User: A tyrosine on one of the target's helices stands out at this site, beside a run of strands. The target is a PepSY domain-containing protein from Thermaceae, possibly just one domain of it, and the binder is an 89-residue minibinder.

Target: MGLEQALEVAQRYLEQRPEPYKAELKYKRREGWLVWEFRLGGFEVWVDAQNGRVNYLRPRPIPPHARRPHLPFQQALSLARTLVPQVEKLELKPKEGLLIWEVRGGPQEIWLDAQSGRVLRRNP

Starting binder: DELGFLAVRHRNERLDIVDAAKKKIEETGKYDKKDLKALKKALRDYRFAIYDFLYKIAEGVSKKELKKAMKKIKKKGKKLIKEVKKFLN

Predicted starting complex, target first:
Amino acid sequence: MGLEQALEVAQRYLEQRPEPYKAELKYKRREGWLVWEFRLGGFEVWVDAQNGRVNYLRPRPIPPHARRPHLPFQQALSLARTLVPQVEKLELKPKEGLLIWEVRGGPQEIWLDAQSGRVLRRNP
Amino acid sequence: DELGFLAVRHRNERLDIVDAAKKKIEETGKYDKKDLKALKKALRDYRFAIYDFLYKIAEGVSKKELKKAMKKIKKKGKKLIKEVKKFLN
Repeated sequence: MGLEQALEVAQRYLEQRPEPYKAELKYKRREGWLVWEFRLGGFEVWVDAQNGRVNYLRPRPIPPHARRPHLPFQQALSLARTLVPQVEKLELKPKEGLLIWEVRGGPQEIWLDAQSGRVLRRNP
Repeated sequence: DELGFLAVRHRNERLDIVDAAKKKIEETGKYDKKDLKALKKALRDYRFAIYDFLYKIAEGVSKKELKKAMKKIKKKGKKLIKEVKKFLN
């Protein structure tokens, strides 16, 4: 199950359409689940990547930097897809005095400036 | 956090029943508008009871307050099922 499909599941489960400030494909070792972990709408939501059902929900207050991002999630996702073949992580976070979208796809790790969308760092 | 798993399981069981009612409405095209309004309210009340319980866990309120919040979830869940059954034959 891809990121956008899983995001739709999470939004429908919340009965709201908030944009996330974190989406990450994670293996939950204790539970043995591969999940899309989202942070959106004041919650952390896990969508099982194999069966598409929500299996975890907990409160996660939205941090101040994530309430009104200049570059919203969907625009950041579009940019990330031009840089990596499959986006496995997209997270808005403060880093080194800047606000960035941290992107991971396979071996690549990229920082996008959360205001301009410019690539600030790419590794490798 | 075990309680986040339990709350989701409780809600998922009820949402599956609600989905059956939604499918029936789509298949027949018939519904009582008053019943649909009551169902939508019951869904919203139940969702808020679930959210309230989760936030109270995160705030670390007393066990007495958690039991009261859980009792509210059960009450709203029963009301939701009652309203859903009006749409199922």

How do they meet?

Expert: That tyrosine, Y13, touches R11, N12 and L15 on the binder's first helix, which also lies against the target's strands. The binder's second helix reaches target E15, F43 and P59. All structures and outcomes here come from computation, not from measurement.

User: What happens with the binder change F5Y?

Expert: F5, on the first helix, nestles among target E31, W33, W46 and Y56. With tyrosine, predicted affinity is lower. The variant has no reliable placement, though the added hydroxyl may suit this largely aromatic pocket poorly.

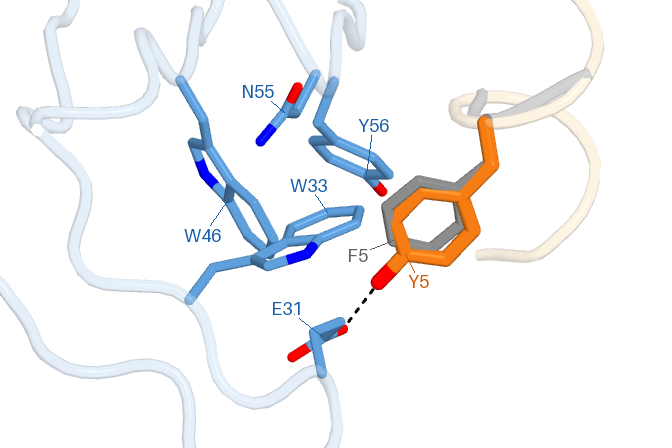
F5Y, with the old side chain gray, the new one orange, and target residues including W33, W46 and Y56 blue. Each close-up shows one of several predicted models, with close polar atoms joined by dashes; the text follows the consensus of the predictions, so the two can differ.

User: And Y55H?

Expert: Y55, on the second helix, rests against target F43 and P59 and hydrogen-bonds to the G42 backbone. The variant is less likely to bind, by the model. Its position is uncertain; a smaller, more polar ring probably covers that hydrophobic patch less well.

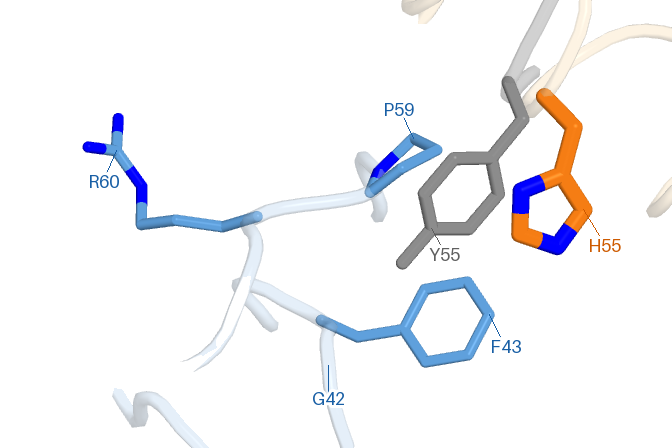
Y55H beside target G42, F43 and P59.

User: What about L43K?

Expert: L43, on the second helix, has no consistent contact with the target. The modelled interaction gets much stronger, making this the best design so far. K43 forms a salt bridge with target E15, while binder A58 loses its packing against target P59. The new charge pair likely explains the gain.

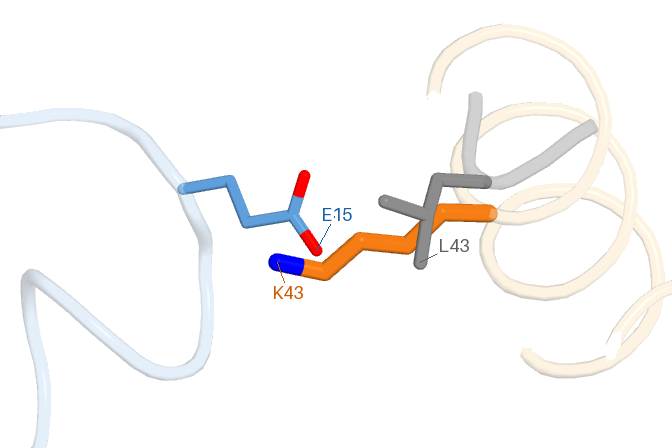
L43K near target E15.

User: With K43 kept, what does V8W do?

Expert: V8, on the first helix, lies along the target strand region spanning V54, N55, Y56 and L57. Predicted affinity is far lower. No dependable arrangement emerges, and tryptophan is plausibly too bulky for the space.

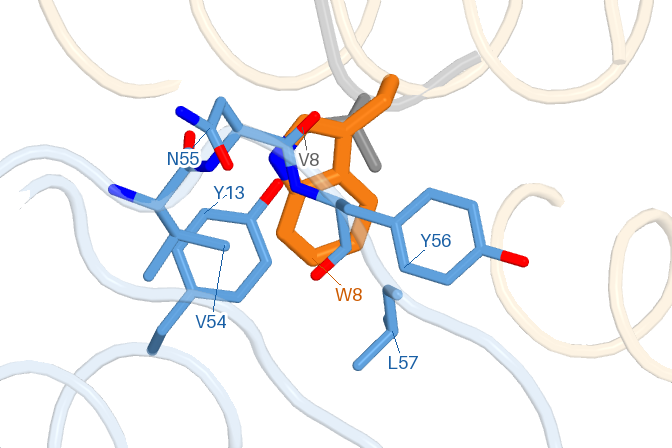
V8W laid onto the earlier design's pose, with target Y13 and V54 through L57.

User: And V8A?

Expert: This shortens the same valine lying along target V54 through L57. The variant is much less likely to bind, by the model. A8 reaches only target Y56, and a new backbone hydrogen bond between binder G4 and target L57 does not compensate. Alanine seems too small to fill the space.

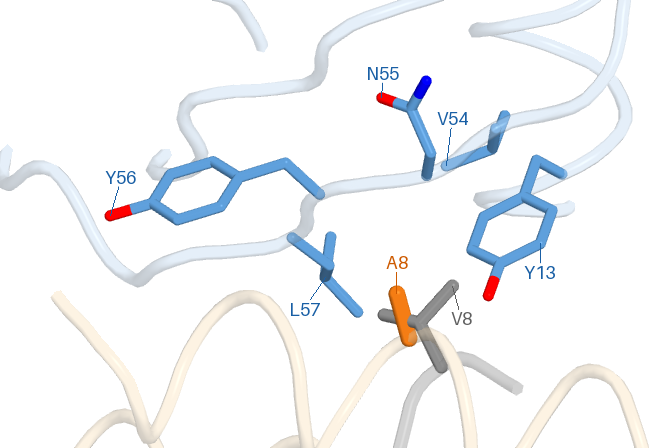
V8A with target Y13 and V54 through L57.

User: What comes of V84A?

Expert: V84 sits on the third helix, without lasting target contact. Predicted affinity is higher, so the change joins L43K in the best design so far. A84 makes no steady contact either, although binder K43 now packs against target E15. Any effect is presumably indirect, and the contacts do not show how it arises.

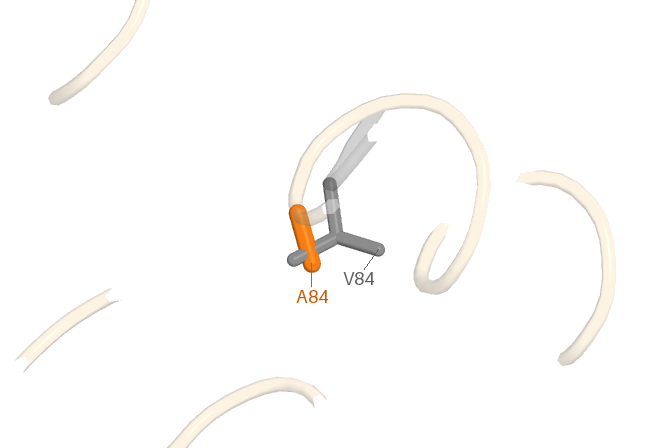
V84A, with no target residue near enough to draw.

User: How about R47L?

Expert: R47, on the second helix, lies against target E15 and forms a salt bridge with it. The modelled interaction gets far weaker. The variant cannot be placed with confidence, but leucine has no charge to offer the glutamate, a likely cause.

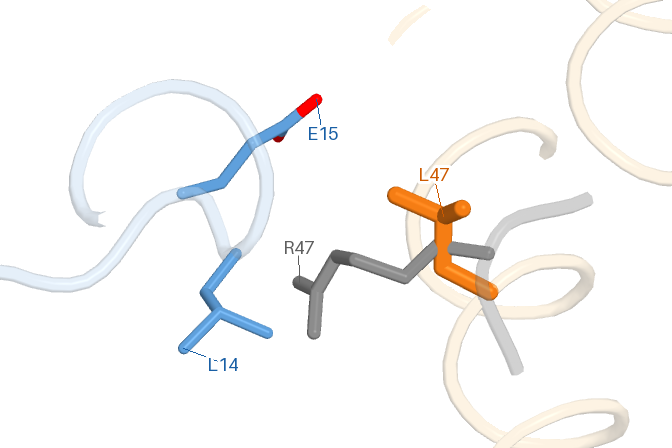
R47L beside target L14 and E15.

User: What does L15I do?

Expert: Binder L15, on the first helix, leans on target Y13. By the model, this variant is far less likely to bind. Its contacts are unresolved. Isoleucine is the same size but branches nearer the backbone, which may spoil the fit against the ring or disturb the helix.

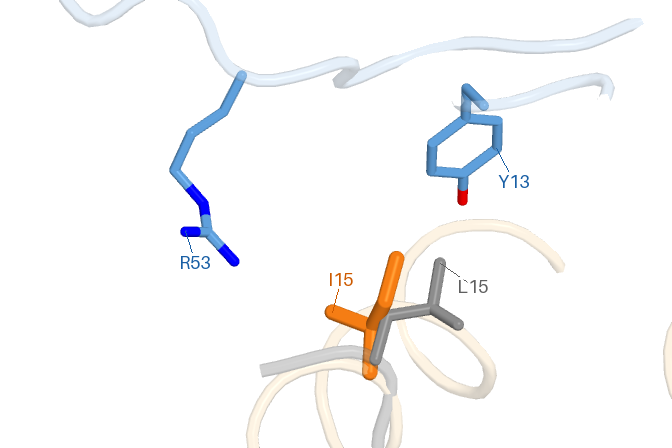
L15I with target Y13 and R53.

User: And F5W?

Expert: F5 occupies the pocket of target E31, W33, W46 and Y56. Predicted affinity is much lower with tryptophan. W5 still touches E31 and Y56 but loses both target tryptophans, suggesting that the larger ring cannot seat itself as phenylalanine does.

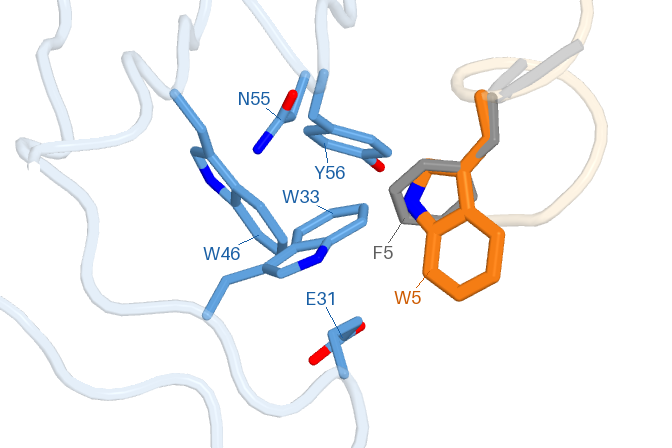
F5W among target E31, W33, W46 and Y56.

User: What about V8D?

Expert: Aspartate replaces the valine covering target V54 through L57. The modelled interaction gets much weaker, and no trustworthy pose results. Burying a charge there is probably costly. Together, the substitutions at this position point to a need for a modestly sized hydrophobic side chain.

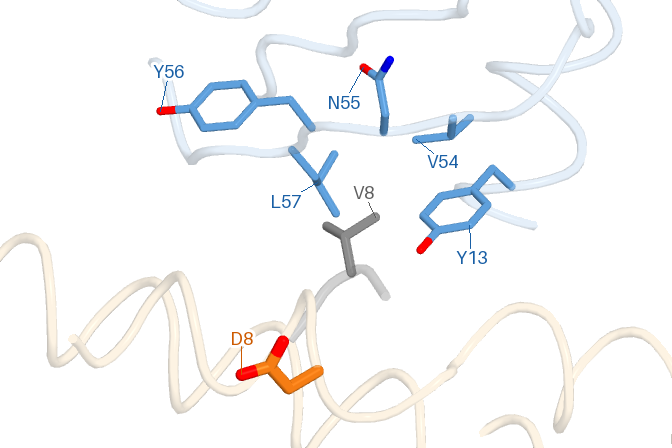
V8D overlaid on the earlier design's pose, with target Y13 and V54 through L57.

User: How does R11W fare?

Expert: R11, on the first helix, packs against target Y13, hydrogen-bonds to its backbone and forms a salt bridge with target E15. Predicted affinity is far lower. The binder's placement is unclear, so the cause could be tryptophan's bulk, the loss of arginine's polar contacts, or both.

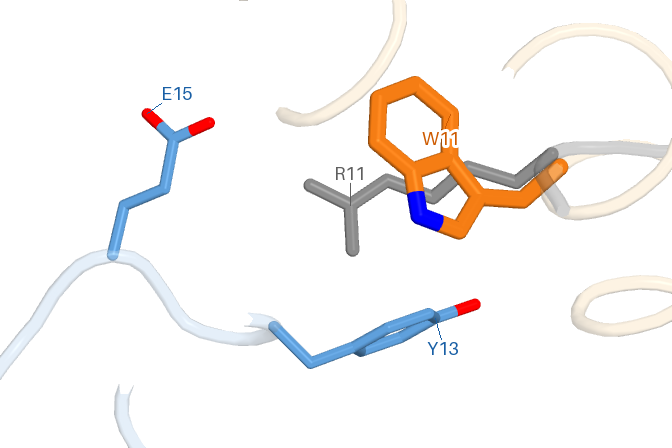
R11W next to target Y13 and E15.

User: And Y55M?

Expert: In the best design so far, Y55 covers target F43 and P59. The variant is much less likely to bind, by the model, and has no well-defined pose. Since histidine also falls short, the patch appears to prefer a broad aromatic ring to a small polar ring or a flexible hydrophobic chain.

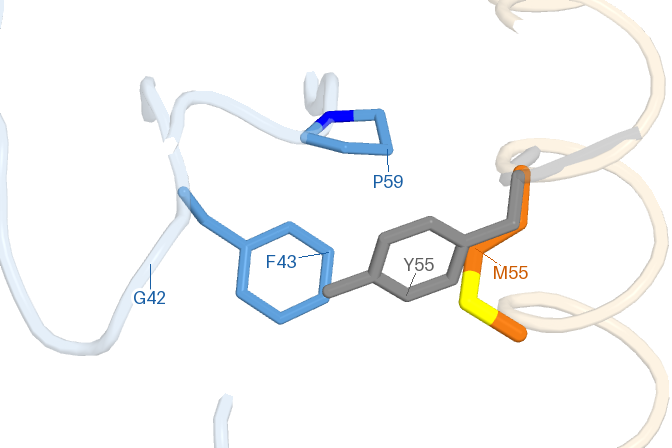
Y55M superimposed on the earlier design's pose, with target G42, F43 and P59.

User: What does F5Y do now that the binder carries K43 and A84?

Expert: F5 still contacts target E31, W33, W46 and Y56. The modelled interaction again gets weaker. This time Y5 keeps all those neighbours and adds a hydrogen bond to E31, so the contacts alone do not explain the loss. Perhaps stripping water from the hydroxyl costs more than the bond returns.

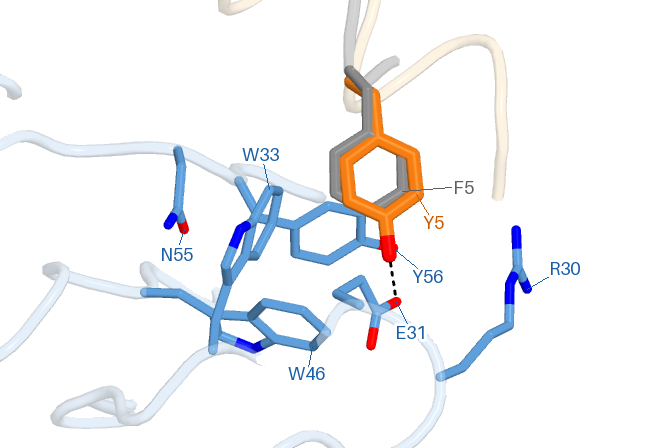
F5Y among target R30, E31, W33, W46 and Y56.

User: What about R47N?

Expert: This replaces the arginine that packs and pairs with target E15. Predicted affinity is much lower. N47 hydrogen-bonds to E15, but the salt bridge is gone, and binder Y51 loses contact with target L57. Taken with leucine's result, this suggests that the position needs arginine's charge and reach.

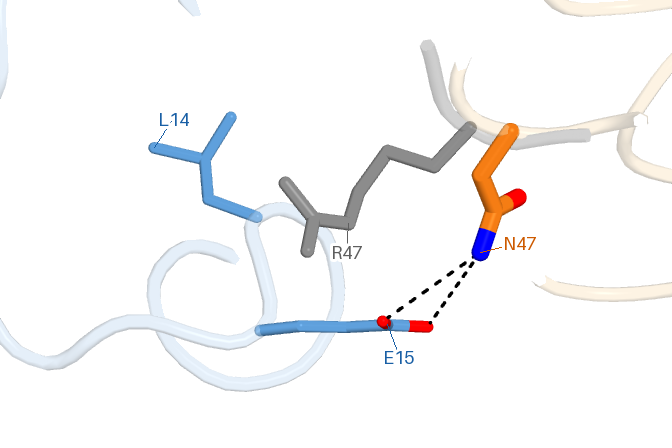
R47N beside target L14 and E15.

User: And K43E?

Expert: K43 rests against target E15 in the best design so far. With glutamate, the binder is less likely to bind, by the model. E43 finds no stable partner on the target, consistent with repulsion between like charges. Lysine, which also outperforms the original leucine, stays.

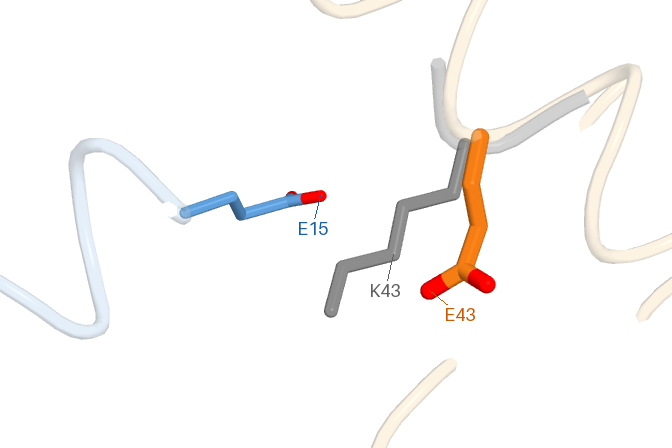
K43E near target E15.

User: What happens with A58E?

Expert: Binder A58, on the second helix, only grazes target P59. The modelled interaction gets stronger, and this becomes the best design so far. E58 packs against target R58 and P59 and forms a salt bridge with that arginine. The longer, acidic side chain probably helps by reaching a charge that alanine leaves unused.

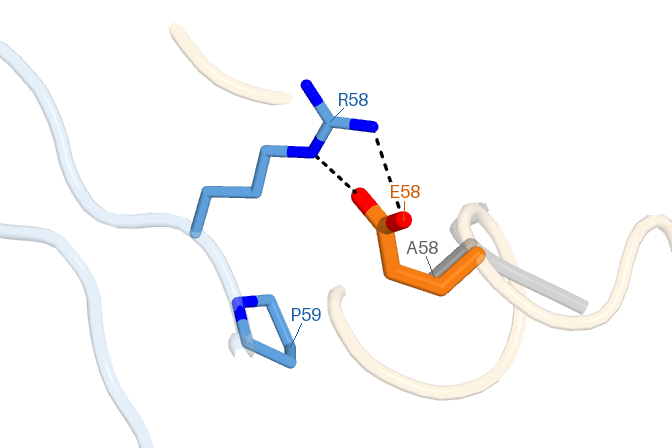
A58E with target R58 and P59.

User: With E58 kept, how does G4I fare?

Expert: G4, on the first helix, has no persistent target contact. Predicted affinity is about the same, so glycine stays. I4 does touch target Y56, but binder F5 and V8 already contact that residue, and further coverage may add little.

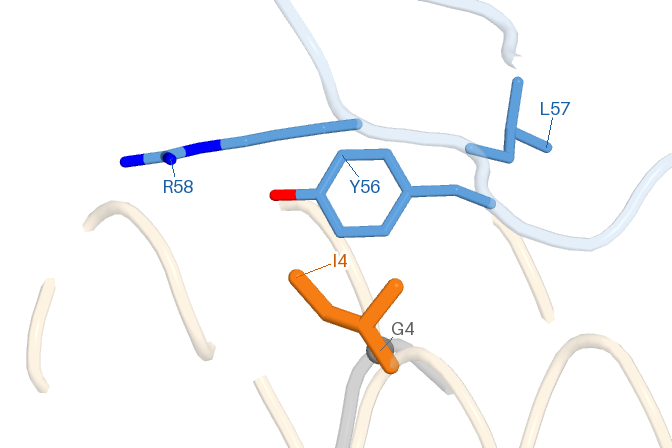
G4I beside target Y56, L57 and R58.

User: And R11F?

Expert: R11 engages target Y13 through packing and a backbone hydrogen bond, and target E15 through a salt bridge. The variant is about as likely to bind, by the model, and is not carried forward. F11 retains only the Y13 packing. Binder R47 picks up a hydrogen bond to the Y13 backbone, while binder V8 loses target V54 and binder Y51 loses its bond to the target L14 backbone. Arginine's charge therefore seems dispensable here, and tryptophan's trouble is more likely its size or shape.

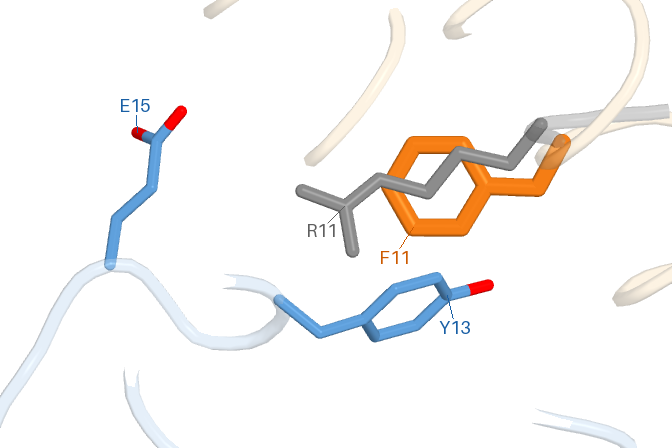
R11F next to target Y13 and E15.

User: Which design is best overall?

Expert: The one carrying L43K, V84A and A58E. Its predicted affinity is far higher than the starting binder's, and its interface is modelled with confidence.

Final binder: DELGFLAVRHRNERLDIVDAAKKKIEETGKYDKKDLKALKKAKRDYRFAIYDFLYKIEEGVSKKELKKAMKKIKKKGKKLIKEAKKFLN

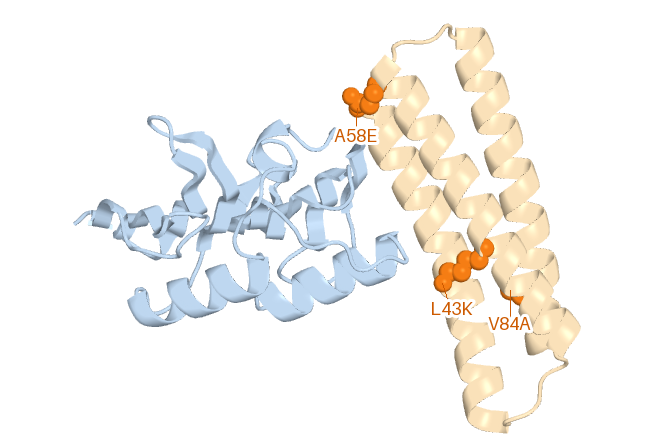
The whole final complex, with the target pale blue, the binder pale orange and the side chains that differ from the start as orange spheres.

User: So what does this target want from a binder?

Expert: The predictions favor closely fitted hydrophobic side chains: phenylalanine at binder position 5 against target W33, W46 and Y56, valine at 8 along target V54 through L57, leucine at 15 on target Y13, and tyrosine at 55 over target F43 and P59.

Around these, they favor complementary charges, with binder K43 and R47 facing target E15, and binder E58 facing target R58. Binder position 11 accepts arginine or phenylalanine, and alanine is favored at 84 for unclear reasons. Binder N12, D16, Y51 and L54 also contact the target, but no variant tests them.

The predictions argue against tryptophan at binder positions 5, 8 or 11, a hydroxyl on the ring at 5, alanine or aspartate at 8, isoleucine at 15, and histidine or methionine at 55. Near target E15, they disfavor an acidic residue at binder position 43 or a shorter, neutral one at 47.